Reshaping an antibody interface against a GIY-YIG domain

A lysine on one of the target's strands sits amid this binding site, approached by both antibody chains, with helices offering hydrophobic patches on either side. The target is a GIY-YIG domain-containing protein, possibly just one domain of it, and the binder is an antibody Fv. Every structure and every effect on binding described here comes from computation, not experiment.

Target sequence: MYFVYLLGCKDGSIYTGITNDLKQRLNRHKKGKGGNYTRAKGAEKILYTEQHANRSSALKREAEIKRLTRQKKLDLIQSSA

Starting binder: VH: EVQLLESGGDLIQPGGSLRLSCAASGVTLSNYDMSWVRQAPGKGLEWVSIIADFGLTEYADSVKGRFTISRDNSKNTLYLQMHSLRAEDTAVYYCARELGYIRFDVWGKGTTVTVSS VL: DIVMTQSPSFLSASVGDRVTITCRASQGIEFVLAWYQQKPGKAPKLLIQAATRLQSGVPSRFSGSGSGTEFTLTISSLQPEDFATYYCQQLWVYPDTFGQGTKVEIK

Co-folded model of the target and the binder:
Amino acid sequence: MYFVYLLGCKDGSIYTGITNDLKQRLNRHKKGKGGNYTRAKGAEKILYTEQHANRSSALKREAEIKRLTRQKKLDLIQSSA
Amino acid sequence: EVQLLESGGDLIQPGGSLRLSCAASGVTLSNYDMSWVRQAPGKGLEWVSIIADFGLTEYADSVKGRFTISRDNSKNTLYLQMHSLRAEDTAVYYCARELGYIRFDVWGKGTTVTVSS
Amino acid sequence: DIVMTQSPSFLSASVGDRVTITCRASQGIEFVLAWYQQKPGKAPKLLIQAATRLQSGVPSRFSGSGSGTEFTLTISSLQPEDFATYYCQQLWVYPDTFGQGTKVEIK
């Protein structure tokens, strides 16, 4: 089970990532161990998740989401119900 | 229909401990972020704590180190364990479901905690 | 922490009036703001999600607008049942702070 997620950051930016463990991944982001982007931007809160059965599907979707404009990423967050 | 029911509120002396429960029906709690929100008499709403669907917990600074949020998935019940209670913890305590990480769409009726000597 | 400041804290209006409540965030929260109505002795009730989206079952006289740091809840024609206290809440970052509330009294 993999997740594609959107992470809200302190500076208002939106980070896109994948993980098989949301709790562990968010803890690493908040401790500055989630990579250069989130360490510099200040990871705060998961605002959107999608479930995927396998890593390949999640990676494809992550790439699609990373190409979206900021407004389209915000649309995804608003569409979660 | 989703329903949340809090219990465990009581009159207690400063320094005491209390555990609040929030029993859920019509929903599997572990699928959602669940929060405690409190309201002191005549005052506004104050967010207290959250347990995310993926297990992360966060706390307001005013309760950090004294309160522990948890859930028992087999009982479909959310808990707030409170220690070192103070007069300022006097409030109605609500549990609430966070839907889509961006709103609290279902609230319980609340349970009252009074901390008084 | 993001401080949410509502204005006014109190307002008194007549049935049929257009009522506007403002909520200001101390930093940008995009659209990640909810509005709640709370009547005396009751739990809060969700009115507006994502700054502008009306919750199912909420009368259409309620609307929300704004993004970033400035947000508005509007009641287009105040009804007797709208006597309540209204709260905004940001959910962009923890803690998910609330505004201090706006009490609406019917004249």
């Amino acid at each position: 089970m993999y997740f594609v997620y959107l992470l809200g950051c302190k500076d208002g930016s939106i980070y896109t990532g994948i993980t098989n463990d949301l709790k562990q991944r968010l803890n690493r982001h908040k401790k500055g161990k989630g990579g250069n982007y989130t360490r510099a931007k200040g990871a705060e809160k998961i605002l959107y998740t999608e479930q995927h059965a396998n890593r390949s599907s999640a990676l494809k979707r992550e790439a699609e989401i990373k190409r979206l404009t900021r407004q389209k990423k915000l649309d995804l967050i608003q569409s979660s119900a | 229909e989703v329903q949340l029911l809090e219990s465990g509120g009581d009159l207690i002396q400063p320094g005491g401990s209390l555990r609040l429960s929030c029993a859920a029906s019509g929903v599997t709690l572990s699928n959602y972020d669940m929060s405690w929100v409190r309201q002191a008499p005549g005052k506004g709403l104050e967010w207290v704590s959250i347990i995310a669907d993926f297990g992360l917990t966060e706390y307001a600074d005013s309760v950090k180190g004294r309160f522990t949020i948890s859930r028992d998935n087999s009982k479909n019940t959310l808990y707030l364990q409170m220690h070192s209670l103070r007069a300022e913890d006097t409030a109605v305590y609500y549990c609430a479901r966070e839907l889509g990480y961006i709103r609290f769409d279902v609230w319980g009726k609340g349970t009252t905690v009074t901390v008084s000597s | 922490d993001i401080v949410m400041t509502q204005s006014p804290s109190f307002l008194s209006a007549s049935v049929g009036d257009r009522v506007t409540i403002t909520c200001r965030a101390s930093q940008g929260i995009e659209f990640v703001l909810a509005w709640y109505q709370q009547k005396p002795g009751k739990a809060p009730k969700l009115l507006i999600q994502a700054a502008t989206r009306l919750q199912s079952g909420v009368p259409s006289r309620f609307s929300g607008s704004g993004s970033g740091t400035e947000f508005t809840l509007t009641i287009s024609s105040l009804q007797p049942e709208d006597f309540a206290t209204y709260y905004c809440q940001q959910l962009w970052v923890y803690p998910d702070t609330f505004g201090q509330g706006t009490k609406v009294e019917i004249k």

Numbering runs sequentially along each chain, and binder residues are marked VH or VL. The lysine, target K45, initially forms salt bridges with VH E98 and VL D96. VH F54 rests against the helix bearing target L22 and L26, while VL F31 meets the helix bearing target L74 and I77. Each candidate is compared with the reference, the best design so far, beginning with the starting binder.

1. Against the target, VL E30N/D96Y makes for an essentially unchanged binder in the prediction. In CDR-L1, VL E30 pairs with target R70 and leans on L74, whereas asparagine only grazes target C9, G12 and R70. In CDR-L3, tyrosine replaces the salt bridge to target K45 with a hydrogen bond. VL W92 gains contacts as others fade, which may offset the losses. The reference stays.

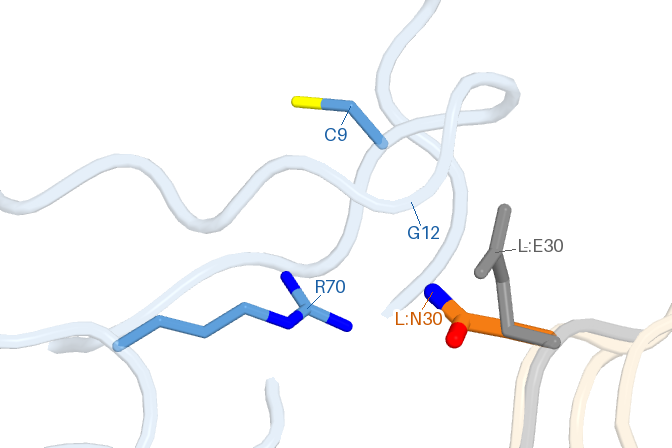
VL E30N near target C9, G12 and R70, with the old binder laid onto the new pose; close-ups show old side chains gray, new ones orange and target residues blue. These views use one predicted model apiece and draw its polar contacts as dashes; the discussion ignores those that don't recur across predictions.

2. The predicted effect of VH L56I with VL E30Q on binding is neutral. In CDR-H2, isoleucine keeps leucine's contact with target L26 and adds K23, although VH F54 loses L26. Glutamine still reaches target L74 and hydrogen-bonds to R70, suggesting that a neutral side chain of glutamate's length can serve here. Neither substitution is kept.

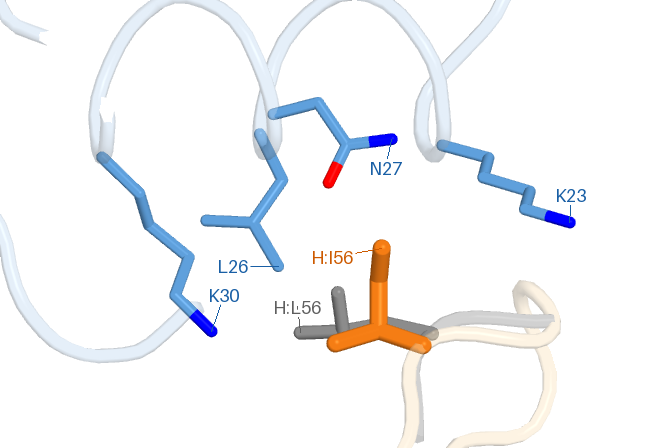
VH L56I beside target K23, L26, N27 and K30.

3. The VH G55E with VL F31E variant is expected to be less able to bind the target. It has no reliable pose, so its contacts are unknown. In the reference, VH G55 in CDR-H2 only brushes target K23, while VL F31 in CDR-L1 covers L74, I77 and Q78. A charge probably suits that largely hydrophobic patch poorly, though replacing the flexible glycine could also cost. Both are dropped.

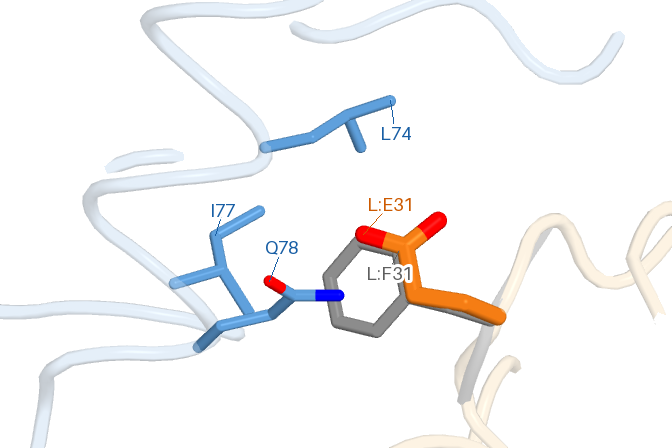
VL F31E with target L74, I77 and Q78, the variant laid onto the earlier design's pose.

4. VH L99F/Y101F with VL D96S: predicted binding holds steady versus the reference. In CDR-H3, phenylalanine at VH 101 loses tyrosine's hydrogen bond to target T49, but still lies along I46, L47 and Y48 and adds a backbone hydrogen bond to K45. VH 99 gives up a faint touch on target A81, and serine at VL 96 loses the K45 salt bridge. Both the hydroxyl and that charge appear dispensable in this combination. The reference stands.

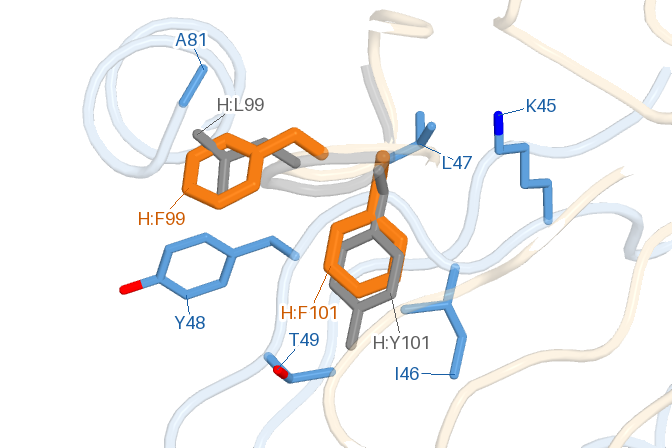
VH Y101F/L99F with target K45 through T49 and A81.

5. Against the target, VH E98T/Y101I with VL L91S is predicted to make an equivalent binder. Threonine in CDR-H3 gives up the salt bridge to target K45, and isoleucine retains only L47 from tyrosine's broad footprint. Serine in CDR-L3 preserves the hydrogen bond to target K45, which uses the binder's backbone. New contacts from VL R53 to target A81 and VL W92 to L74 may compensate. Nothing is carried forward.

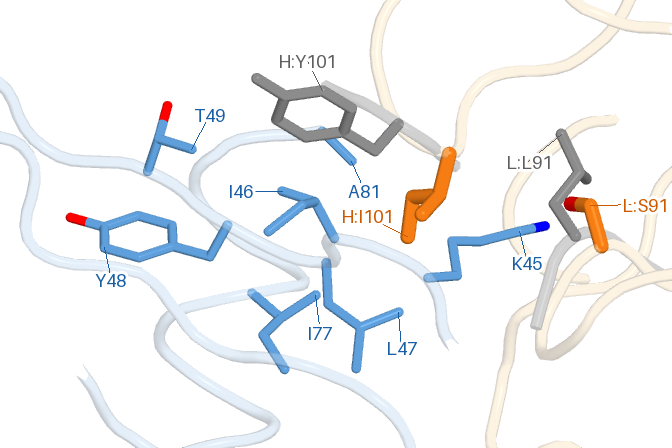
VH Y101I and VL L91S with target K45 through T49, I77 and A81.

6. The computed effect of VL W92Q on binding is detrimental. This CDR-L3 tryptophan lies against target G8, G12 and L47, and the glutamine variant cannot be placed with confidence. Glycines leave exposed backbone that a broad, flat ring can cover, probably much better than a slim polar side chain. As a lone substitution, this ties the loss to the tryptophan, which stays.

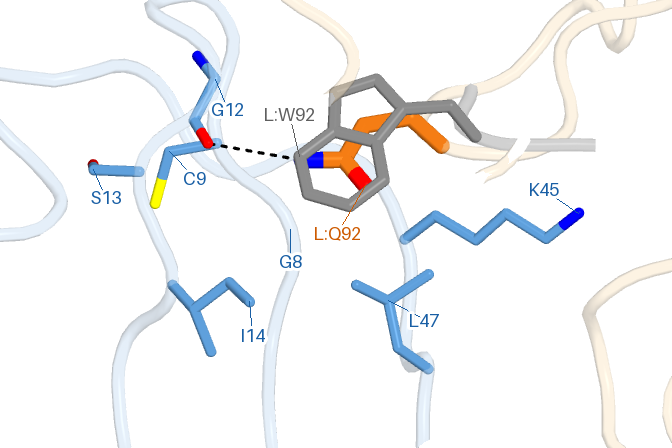
VL W92Q among target G8, C9, G12, S13, I14, K45 and L47.

7. The VH Y101H with VL Q55A/V93Q variant is predicted to be better able to bind the target. In CDR-L3, glutamine keeps valine's contact with target E44 and adds a hydrogen bond to the K10 backbone. Histidine retains only target L47, and VL 55 in CDR-L2 has no lasting contact before or after. VH I102 gains target A81 and VL W92 gains L74, while VH E98 loses its salt bridge. The new hydrogen bond is a plausible contributor, but no substitution is isolated. All three enter the reference.

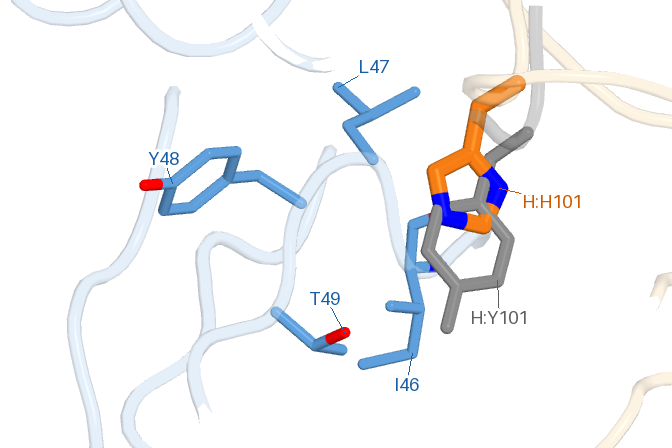
VH Y101H beside target I46, L47, Y48 and T49.

8. VL D96Q: modelled binding is level with the reference. Glutamine trades the salt bridge to target K45 for a hydrogen bond. Meanwhile VH E98 regains its salt bridge to that lysine, and the VH H101 backbone bonds to it too. The lysine's partners seem to rearrange at little net cost. The substitution is not adopted.

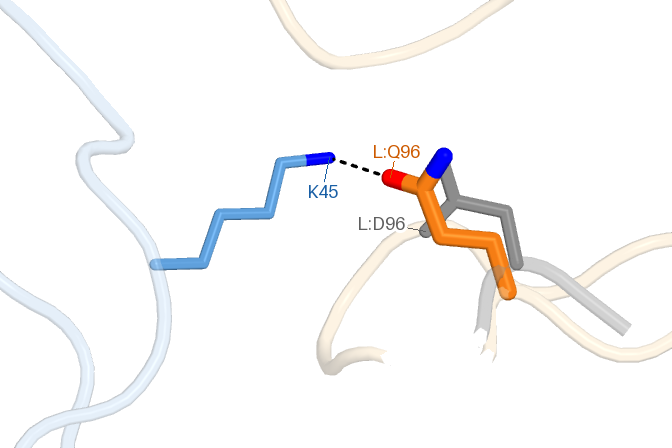
VL D96Q beside target K45.

9. Against the target, VH N31S leaves predicted binding about the same. Neither asparagine nor serine at this CDR-H1 position makes a sustained contact, so exchanging small polar side chains presumably matters little. The reference is unchanged.

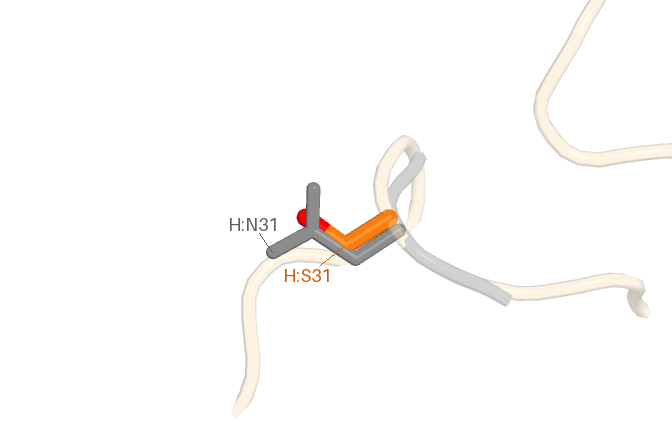
VH N31S, with no target residue near enough to draw.

10. The predicted effect of VH F54S with VL A50G/Y94Q on binding is strongly detrimental, and no dependable pose emerges. In the reference, VH F54 in CDR-H2 nestles among target L22, K23, L26 and I46, VL A50 in CDR-L2 meets Q78, and VL Y94 in CDR-L3 lies against K45. Each substitution removes nonpolar surface, a likely cause, though the blame cannot be divided. All are discarded.

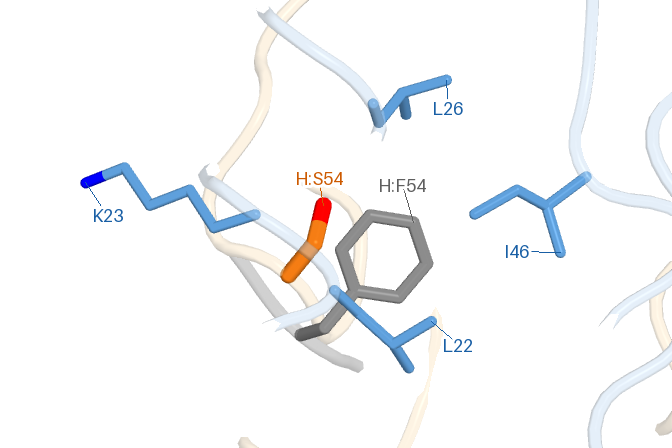
VH F54S with target L22, K23, L26 and I46.

11. The VH D53S variant is expected to be better able to bind the target. Neither residue at this CDR-H2 position holds a target contact, but nearby VH L56 now reaches target K30. Removing the charge may let the loop settle more favorably, an indirect effect that the contacts only hint at. Serine joins the reference.

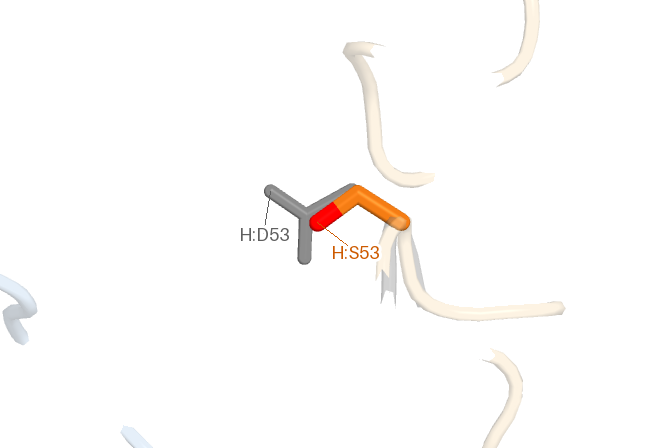
VH D53S, with no target residue near enough to draw.

12. VH I102V with VL D96R: predicted binding deteriorates sharply versus the reference. Valine shortens a CDR-H3 side chain that touches target A81, and arginine puts a positive charge where aspartate pairs with K45. With no trustworthy pose, the cause is an inference, but repulsion fits the tolerance of neutral tyrosine, serine and glutamine at VL 96. Neither substitution is retained.

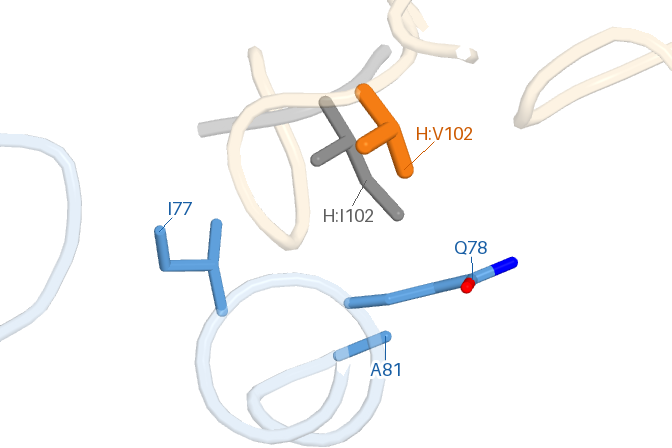
VH I102V near target I77, Q78 and A81.

13. Against the target, VH N31S, now alongside VH S53, makes for an unchanged binder in the model. The position again has no steady contact with either side chain, so the change in CDR-H2 has apparently not drawn it into the interface. Asparagine remains.

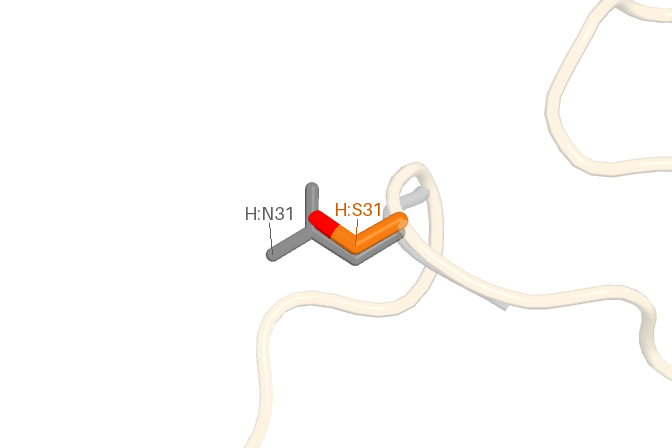
VH N31S, with no target residue within drawing range.

14. The computed effect of VH R103I with VL E30N on binding is unfavorable. Isoleucine in CDR-H3 touches target A81 as arginine does. Asparagine keeps target L74 but reduces the R70 salt bridge to a hydrogen bond. Elsewhere, VH L56 loses target K30, VL W92 slips from L74 toward G8, and VL Q93 loses a bond to the C9 backbone. These shifts may explain the decline, but VL E30N is tolerated in candidate 1 and cannot simply be blamed. The reference stays.

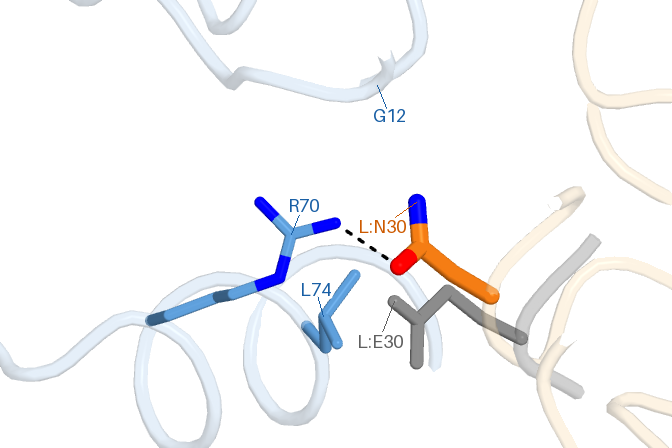
VL E30N near target G12, R70 and L74.

15. The VH G100Q with VL L91R variant is predicted to be less able to bind the target. In CDR-H3, glycine's backbone hydrogen bond to target S80 gives way to glutamine resting against S80 and A81. Arginine preserves the backbone bond to target K45 but brings a like charge close to it. Contacts from VH R103 to target A81 and VL A50 to Q78 also disappear. Repulsion, added bulk or both could be responsible, and the pair is dropped.

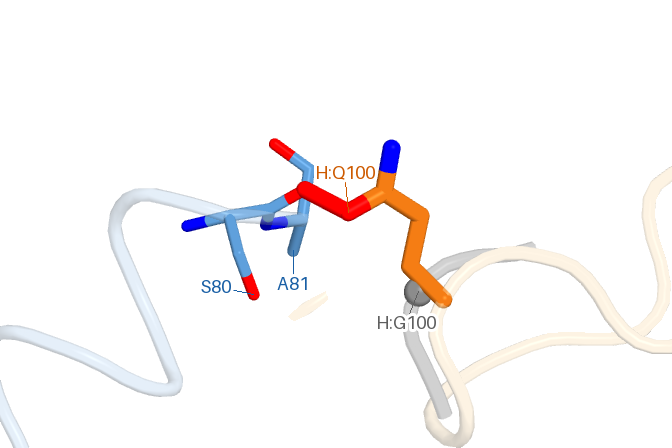
VH G100Q beside target S80 and A81.

16. VH R103Y with VL D96Q: predicted binding improves over the reference. Tyrosine only skims target A81, with less contact than arginine. Glutamine hydrogen-bonds to target K45, again accompanied by the VH E98 salt bridge and VH H101 backbone bond. Because that same rearrangement is neutral in candidate 8, the gain may depend on the tyrosine or on the VH S53 background; the contacts do not settle it. Both substitutions enter the reference.

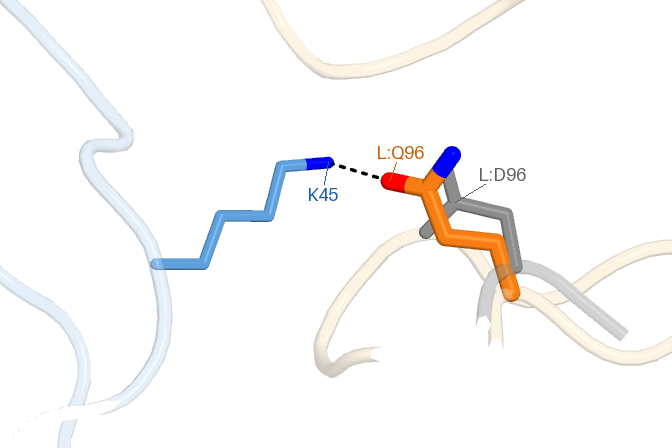
VL D96Q next to target K45.

17. Against the target, VL E30D makes for a far worse binder in the prediction. Aspartate keeps both the salt bridge to target R70 and the L74 contact, yet VL W92 loses L74 and VL Q93 loses its bonds to the C9 and K10 backbone. The shorter side chain may pull the light chain out of position. Equally short asparagine gives mixed results, however, so length is at most a partial explanation. Glutamate stays.

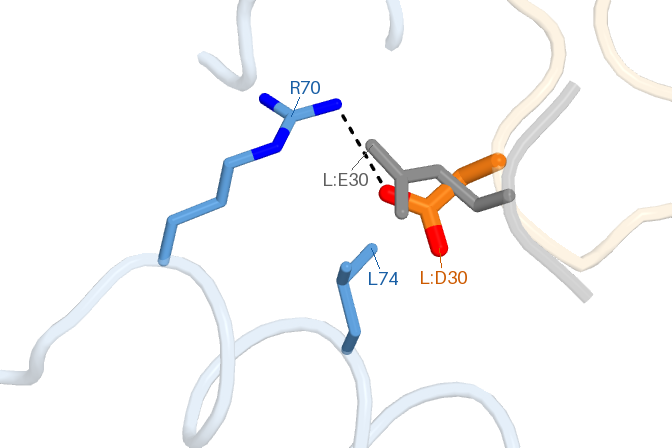
VL E30D beside target R70 and L74.

18. The modelled effect of VH F54W with VL R53L on binding is detrimental. Tryptophan keeps target L22 and K23 but loses L26 and I46, suggesting that the larger ring fits this patch less well. In CDR-L2, leucine brushes target Q78 as lightly as arginine does, although its share of the loss is not isolated. Neither is kept.

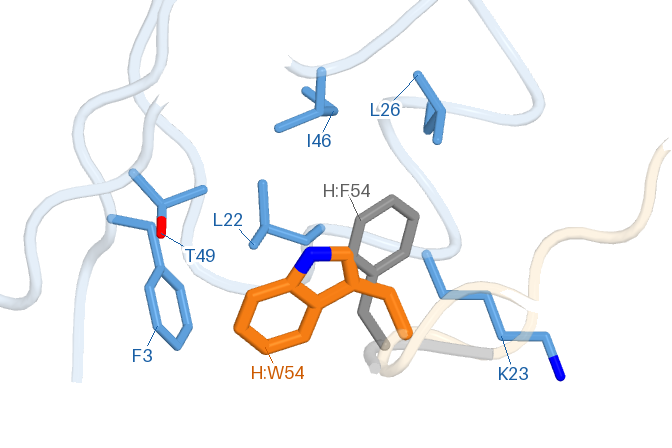
VH F54W among target F3, L22, K23, L26, I46 and T49.

The best design overall is candidate 16, carrying VH D53S/Y101H/R103Y and VL Q55A/V93Q/D96Q. It is predicted to bind far better than the starting binder, with moderate confidence in the modelled interface.

Final binder: VH: EVQLLESGGDLIQPGGSLRLSCAASGVTLSNYDMSWVRQAPGKGLEWVSIIASFGLTEYADSVKGRFTISRDNSKNTLYLQMHSLRAEDTAVYYCARELGHIYFDVWGKGTTVTVSS VL: DIVMTQSPSFLSASVGDRVTITCRASQGIEFVLAWYQQKPGKAPKLLIQAATRLASGVPSRFSGSGSGTEFTLTISSLQPEDFATYYCQQLWQYPQTFGQGTKVEIK

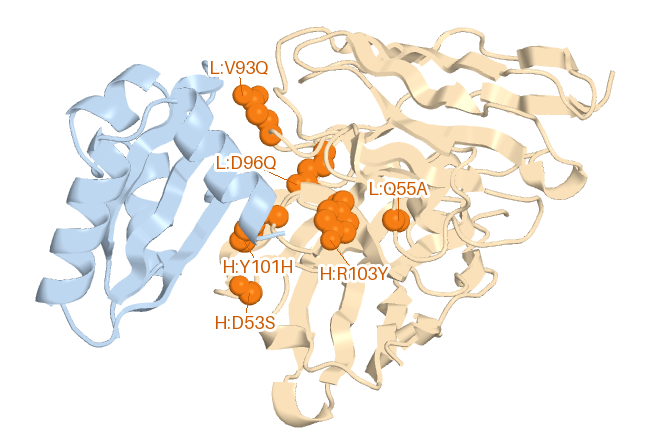
The final complex, with the target pale blue, the binder pale orange and side chains that differ from the start as orange spheres.

The predictions favor aromatic cover over the target's nonpolar patches. The clearest case is VL W92, finally against target G12, I14, L47 and L74. Phenylalanine appears to suit both VH 54, at target L22, L26 and I46, and VL 31, at L74 and I77, though that evidence comes from combined substitutions.

Around target K45, the favored arrangement is acidic VH E98, neutral polar VL Q96, the ring of VL Y94, and backbone hydrogen bonds from VH 101 and VL 91. VH 101 accepts several side chains, all touching target L47. Toward the edges, the predictions favor glutamate at VL 30 facing target R70, glutamine at VL 93 reaching the C9 and K10 backbone, and serine over aspartate at VH 53, while VH E58 keeps its pairing with target K30.

They disfavor candidates that put arginine near target K45, replace the key aromatic rings with polar side chains, enlarge VH 54, or shorten VL E30 to aspartate, even when its salt bridge survives.